# Side-chain substitutions in a nanobody directed at a viral helix-turn-helix protein

The target is a DNA-binding, helix-turn-helix domain-containing protein from a viral metagenome.

Target sequence: MKIRDLPKNSTLRGVKFKLPTGEEVYWYSQWGNPDGKAGIWYKKDMKESRVYPFFLDELIEALEYEVVDSEKQQRKL

Starting nanobody (VHH), numbered sequentially along the chain: QVQLQESGGGLVQPGGSLRLSCAASGDFFSIYAVGWYRQAPGHQRELVAVKSSRGRTAYTESVKGRFTISRDNARKMVYLQMNSLKPEDTAVYYCNATRLTRRGGGLRITDYWGQGTQVTVSS

Folding the sequences together gives this model.
Amino acid sequence: MKIRDLPKNSTLRGVKFKLPTGEEVYWYSQWGNPDGKAGIWYKKDMKESRVYPFFLDELIEALEYEVVDSEKQQRKL
Amino acid sequence: QVQLQESGGGLVQPGGSLRLSCAASGDFFSIYAVGWYRQAPGHQRELVAVKSSRGRTAYTESVKGRFTISRDNARKMVYLQMNSLKPEDTAVYYCNATRLTRRGGGLRITDYWGQGTQVTVSS
């Protein structure tokens, strides 16, 4: 199951997914601007305050990332 | 609403070339990112190439330097030029149009798919 396959009204915050590096992380927020690179702010642990950037050329690329434990993610942790 | 129809698939020898076409219909084609995906038997559908509404492109690593995505907003067409084809490029190729919108802190995905066109590279 990929990010693009999540229910259309779902929030992405807290969704566990696999980065292209293979690391399993949590989606926190996203950005994308006409003149800047897009990206994902992610957490390694939802209980921690620290967020990390993952830079993309276009946010649409992240739609192909794999959701981890998709059944649990759909139930809102 | 967007409807997509692919054409240009076929049988080709290794090292050959093909050009896939995707005719779009519907309103506001220019605001969509467009892309090509492929699915081989027993595999998940994978991204091949994407071109944003702003003209930025991305390719899966295995096709970089061999495939080129382009679009013509006036004619509502998407193209994939495939050069130096290999047997591992054999798949059904799908055209896609995708739009991301922000809604109340969330992200809404609107996408449309064609029916697919077969590309076969004989060894």

All structures and effects described here come from comparing computed interfaces, not from measurement.

Round 1. The substitution L107E puts a carboxylate in the binder's CDR3, where leucine rests against target L12 and L59. It is predicted to improve binding, and the variant becomes the incumbent. E107 pairs its backbone with that of target L12, lies against L12, S29 and Q30, and hydrogen-bonds to W27 and the Q30 backbone. Elsewhere, binder A33 and V50 gain packing, while R56 loses its salt bridge to target E58. Glutamate probably satisfies polar groups that leucine cannot.

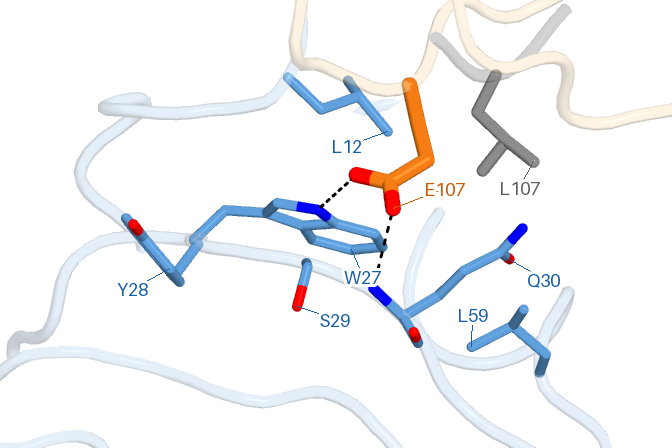
L107E, with the old side chain in gray, the new one in orange, and target L12, W27, S29, Q30 and L59 in blue. Dashes in these pictures mark polar contacts in a single prediction; the discussion ignores those that don't recur across predictions.

Round 2. T98R replaces a CDR3 threonine that hydrogen-bonds to target R4 and touches I60. The calculation strongly disfavors it, and the incumbent stands. No reliable complex emerges, but a long, positive side chain would plausibly be crowded here and repelled by target R4.

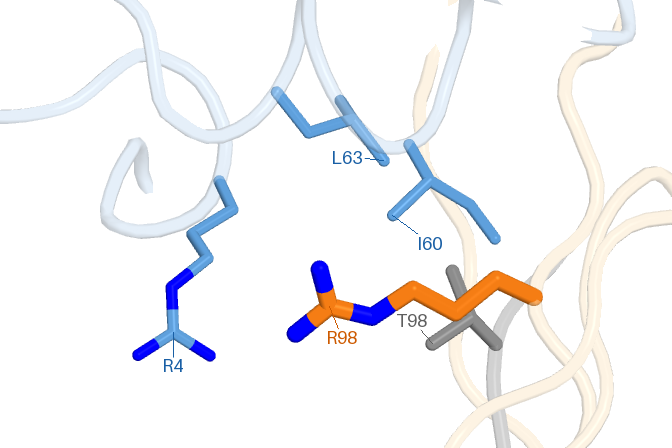
T98R beside target R4, I60 and L63.

Round 3. V50M and S52I are made together in CDR2, where valine contacts target E58 and I60 and serine hydrogen-bonds to E58. The pair is predicted to be very damaging and is dropped. The binder can no longer be placed with confidence. Added bulk near target E58 may be responsible, though neither substitution is tested separately.

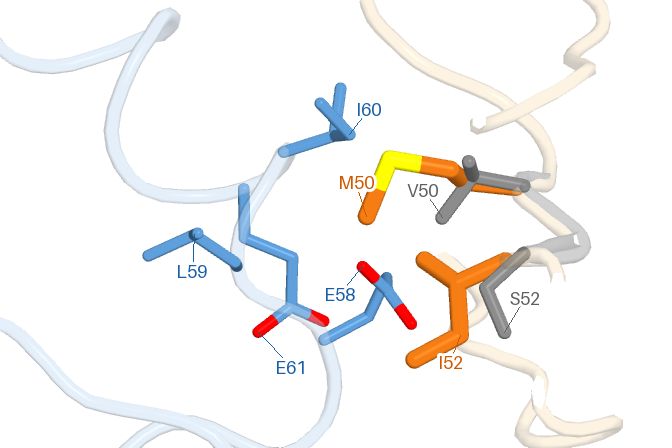
V50M and S52I with target E58, L59, I60 and E61.

Round 4. E107Y exchanges the binder glutamate that bonds to target W27 and the backbones of L12 and Q30 for an aromatic residue. This is expected to hurt badly, so E107 stays. The modelled arrangement is too uncertain to show new contacts. A rigid ring probably cannot reproduce the carboxylate's hydrogen bonds, even though it carries a hydroxyl.

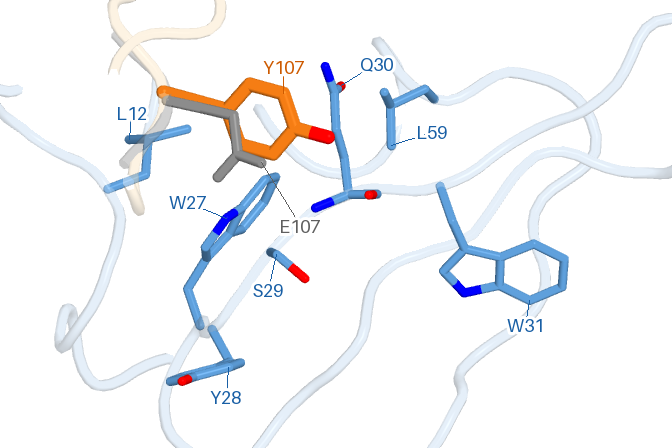
E107Y among target L12, W27, S29, Q30, W31 and L59.

Round 5. R56L removes a CDR2 arginine that touches target G36 and bonds to its backbone, while G106A adds a methyl group where CDR3 grazes target T11 and R13. Together they are predicted to impair binding severely, and neither is kept. With no dependable structure, a lost hydrogen bond and a less flexible loop are both possible causes.

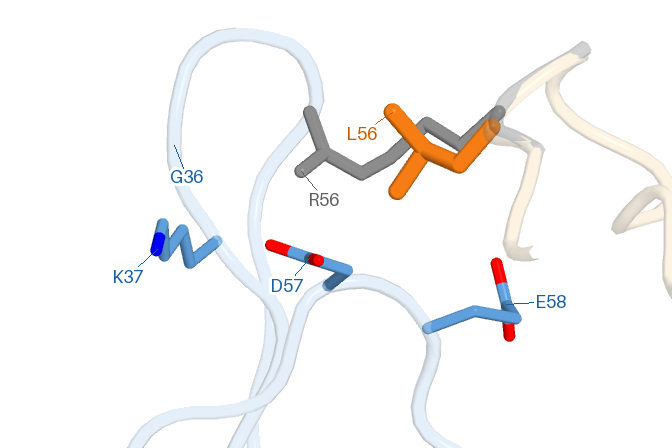
R56L near target G36, K37, D57 and E58.

Round 6. N96Q lengthens a binder residue in marginal contact with target R4, and R108I replaces one that lies against target N9 and hydrogen-bonds to T11. The combination is heavily disfavored by the calculation and is discarded. Its binding geometry is unresolved. Isoleucine has no side-chain donor for target T11, which could matter, but a contribution from N96Q cannot be excluded.

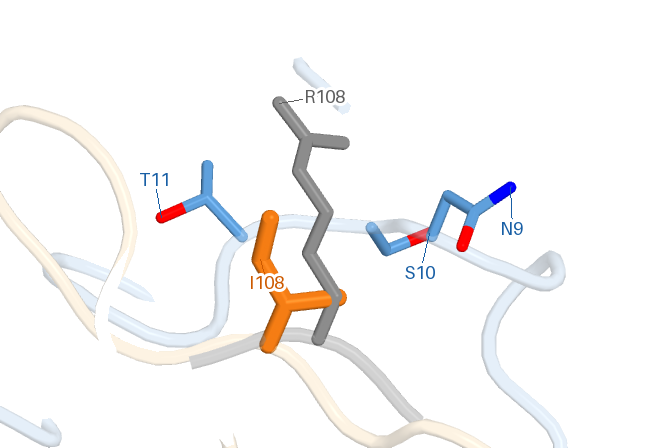
R108I alongside target N9, S10 and T11.

Round 7. L100Y and R102N both alter CDR3, where leucine sits against target L59 and L63 and arginine bonds to the backbone of target Q30. They are predicted to be very harmful, and the incumbent remains. No credible complex is obtained. Tyrosine may fit the aliphatic patch poorly, or asparagine may be too short to reach the target backbone.

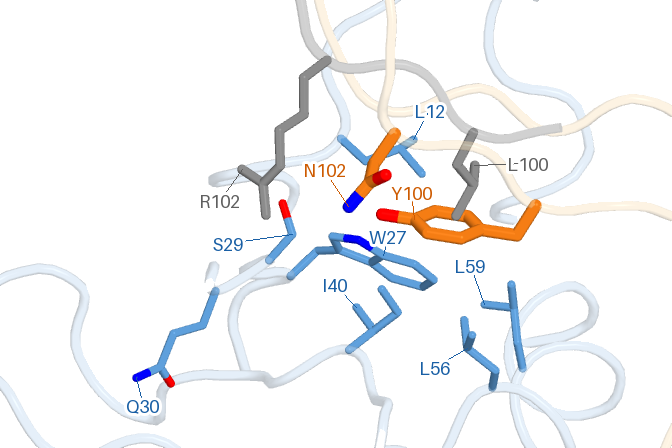
L100Y and R102N with target L12, W27, Q30 and L59.

Round 8. E107P replaces the binder glutamate bonded to target L12, W27 and Q30, and I109Y enlarges a residue nestled among target I3, R4, L12 and L63. The pair is expected to hurt greatly and is set aside. The model cannot settle on a placement. Proline lacks a backbone NH and could disrupt pairing with target L12, while tyrosine could overfill the space around isoleucine.

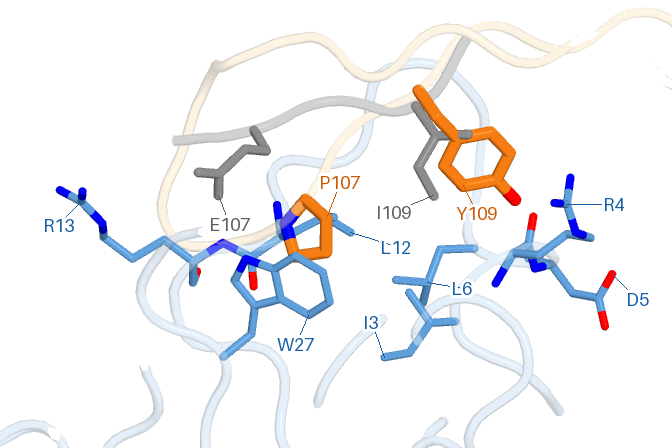
E107P and I109Y with target I3, R4, L12 and W27.

Round 9. R54K changes the CDR2 arginine resting on target P34, and N96Y puts a ring where the binder only brushes target R4. The calculation disfavors the variant by a wide margin, so it is not retained. There are no trustworthy contacts to explain this. Preserving the charge at binder position 54 is not enough in this pairing.

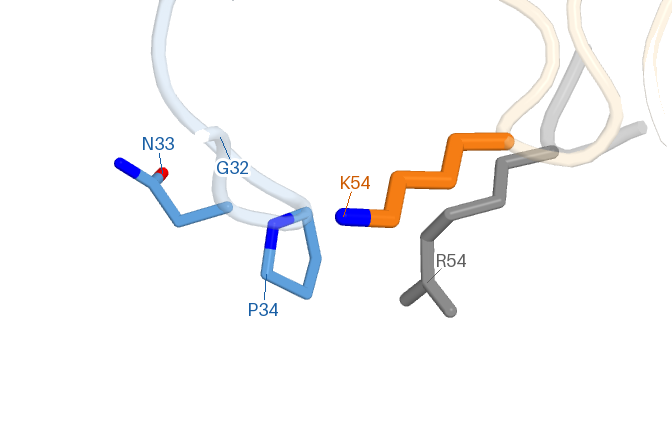
R54K next to target G32, N33 and P34.

Round 10. R54S and T98S both shorten binder side chains: the arginine lies on target P34, and the threonine bonds to target R4 and contacts I60. The result is predicted to be severely damaging, leaving the incumbent in place. The docking is uncertain. Serine keeps threonine's hydroxyl but lacks its methyl group, so lost packing at either position is a reasonable guess.

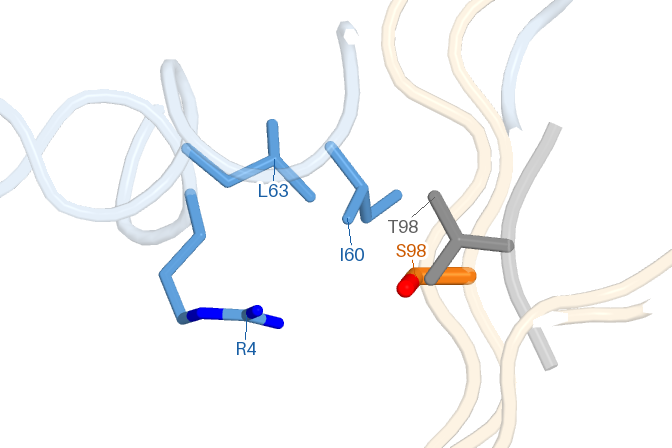
T98S beside target R4, I60 and L63.

Round 11. R102L and D111Y replace charged CDR3 residues, the arginine bonded to the backbone of target Q30 and the aspartate salt-bridged to target R4. They are predicted to impair binding and are not carried forward. L102 touches target Q30, while Y111 lies against target P7 and K8 and bonds to the L6 and K8 backbones. These contacts apparently fail to repay the loss of the salt bridge and of hydrogen bonds from binder R45, R56 and R102. The shares of the two substitutions are unknown.

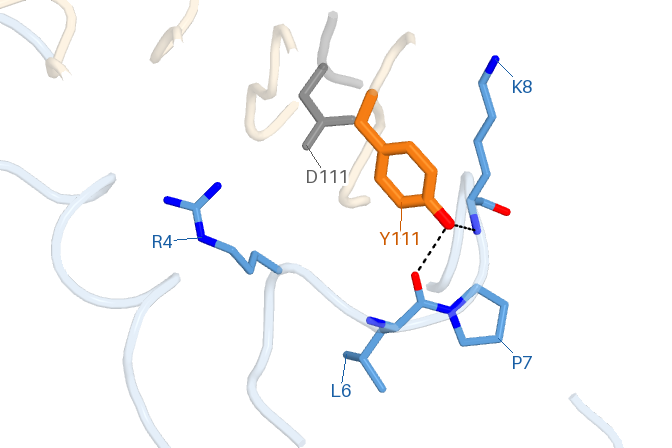
D111Y with target R4, L6, P7 and K8.

Round 12. S52G removes the CDR2 hydroxyl that bonds to target E58, and R108Y replaces the CDR3 arginine that touches target N9 and bonds to T11. The pair is predicted to be advantageous and joins L107E in the new incumbent. G52 scarcely reaches target E58, whereas Y108 spreads across target N9, S10 and T11. Binder E107 also trades packing against target L12 for a backbone hydrogen bond to T11. The flat ring may seat CDR3 better along this loop, although glycine could contribute too.

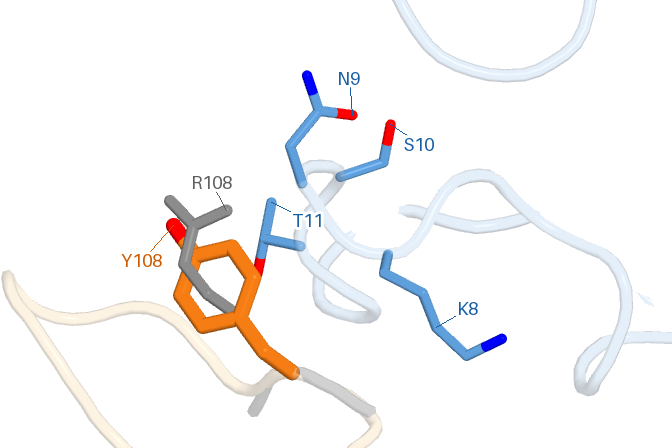
R108Y along target K8, N9, S10 and T11.

Round 13. V50R puts a charge where the binder meets target E58 and I60, and I109T puts a hydroxyl amid target I3, R4, K8, L12 and L63. The variant is expected to hurt binding sharply and is dropped. It yields no convincing complex. Both substitutions give up nonpolar side chains, which probably costs more than any attraction between arginine and target E58 returns.

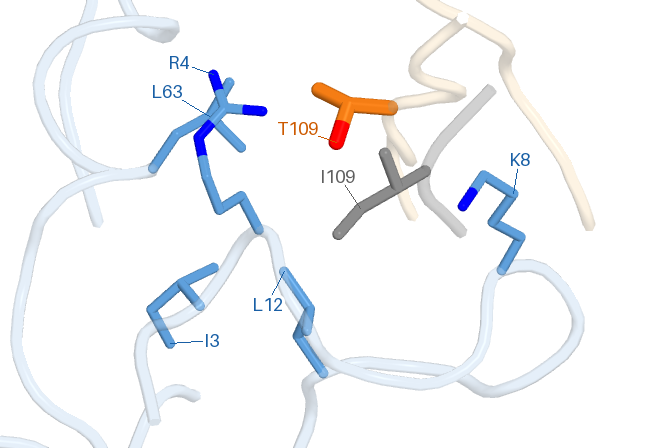
I109T among target I3, R4, K8, L12 and L63.

Round 14. G52S and E107L restore two starting residues, replacing a glycine that hardly touches target E58 and a glutamate bonded to target T11, L12, W27 and Q30. The reversal is strongly disfavored by the calculation, and the incumbent is kept. R108Y, the only remaining difference from the start, does not by itself support a well-defined complex. Loss of the glutamate's bonds is the likely cause in light of round 1, though G52S is not separated from it.

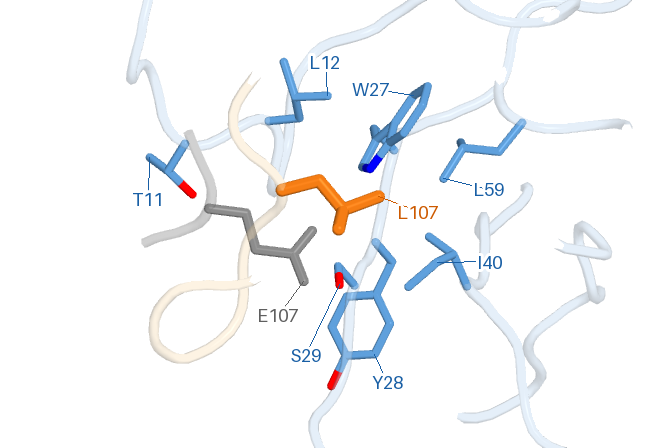
E107L with target T11, L12, W27, S29 and L59.

Round 15. A58N introduces an amide where a CDR2 alanine touches target E61. It is predicted to be harmful, so alanine stays. N58 keeps that contact and adds a hydrogen bond to target E61, but binder V50 loses its packing against target E58. The new bond may not cover the cost of that loss and of stripping water from the amide.

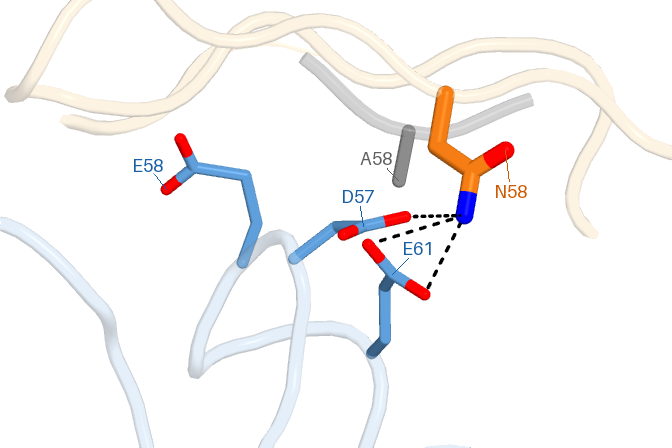
A58N facing target D57, E58 and E61.

Round 16. I109Y, this time alone, replaces the binder isoleucine surrounded by target I3, R4, K8, L12 and L63. It is predicted to impair binding greatly and is rejected. Although no reliable structure results, the site appears to need a compact aliphatic group. That reading also fits the tyrosine and threonine variants of rounds 8 and 13.

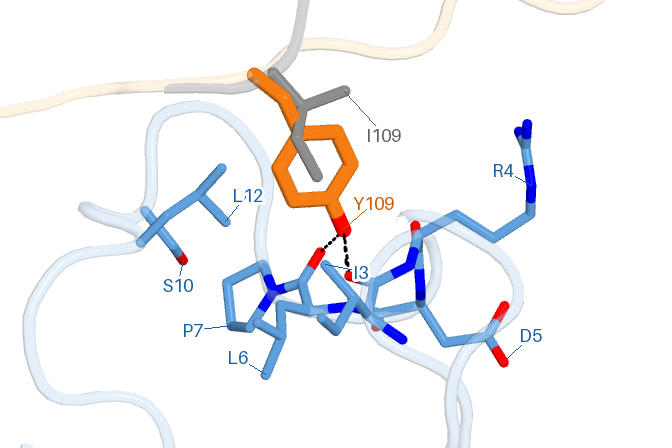
I109Y near target I3, R4, L6, P7 and L12.

Round 17. A58H places an imidazole at the binder alanine that contacts target E61. It is predicted to be tolerated, with essentially no change, and the incumbent keeps alanine. H58 packs against and hydrogen-bonds to both target D57 and E61. Since histidine fits, size alone is unlikely to explain the asparagine result, and the added contacts may simply offset the cost of burying polar groups.

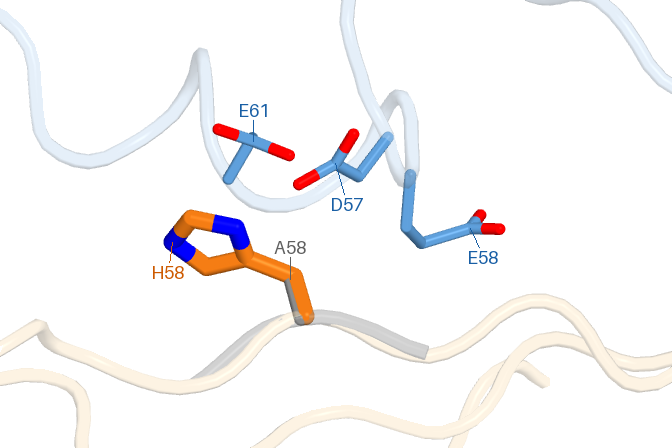
A58H facing target D57, E58 and E61.

Round 18. E107P removes the binder glutamate that bonds to target T11, L12, W27 and Q30, and D111E lengthens the aspartate salt-bridged to target R4 and K8. The pair is predicted to be highly damaging and is not adopted. The binder's position is left undefined. Proline, lacking both the carboxylate and the backbone NH, is the likelier cause, but the longer acid is never tested alone.

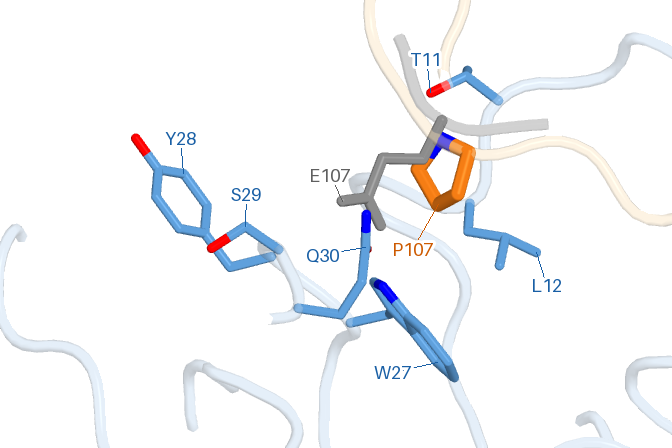
E107P with target T11, L12, W27, S29 and Q30.

The best design overall is the incumbent from round 12, which carries S52G, L107E and R108Y. It is strongly favored over the start by the calculation, and its interface is modelled with confidence.

Final sequence: QVQLQESGGGLVQPGGSLRLSCAASGDFFSIYAVGWYRQAPGHQRELVAVKGSRGRTAYTESVKGRFTISRDNARKMVYLQMNSLKPEDTAVYYCNATRLTRRGGGEYITDYWGQGTQVTVSS

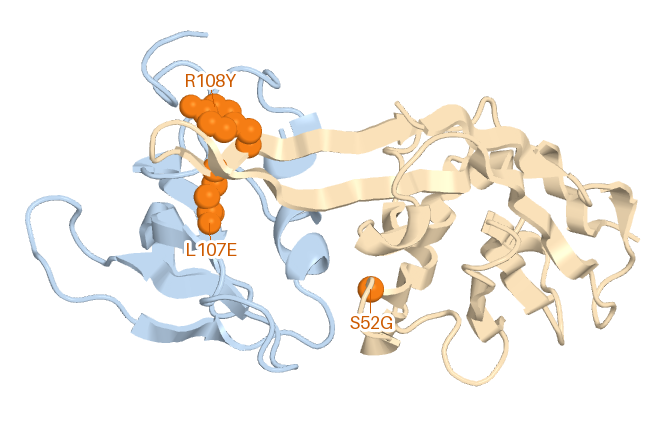
The whole final complex, with the target in pale blue, the binder in pale orange, and side chains that differ from the start as orange spheres.

The predictions favor a binder whose CDR3 combines a polar anchor with closely fitted aliphatic packing. Glutamate at position 107 is the best-supported choice, bonding to target W27 and Q30 while its backbone pairs with L12. Isoleucine at 109 fills the space among target I3, R4, K8, L12 and L63, and leucine at 100 covers the adjoining patch that includes target L59. Tyrosine at 108, lying along target N9 to T11, is favored together with glycine at 52.

Around this core, the favored design keeps aspartate at 111 against target R4 and K8, and threonine at 98 between target R4 and I60. Binder framework residues Y37 and W113 also enclose that arginine. In CDR2, V50 and A58 offer small nonpolar surfaces to target E58, I60 and E61, while R54 and R56 reach the target loops at P34, G36 and D57. The evidence for binder positions 50, 54, 56, 100 and 111 comes only from paired substitutions and is less certain.

The calculations argue against tyrosine at binder position 107 or 109, arginine at 98 and asparagine at 58, and, less directly, against proline at 107 and polar replacements for the aliphatic contacts. They also give no reason to add contacts for their own sake, since new hydrogen bonds from positions 58 and 111 come with no predicted gain in binding.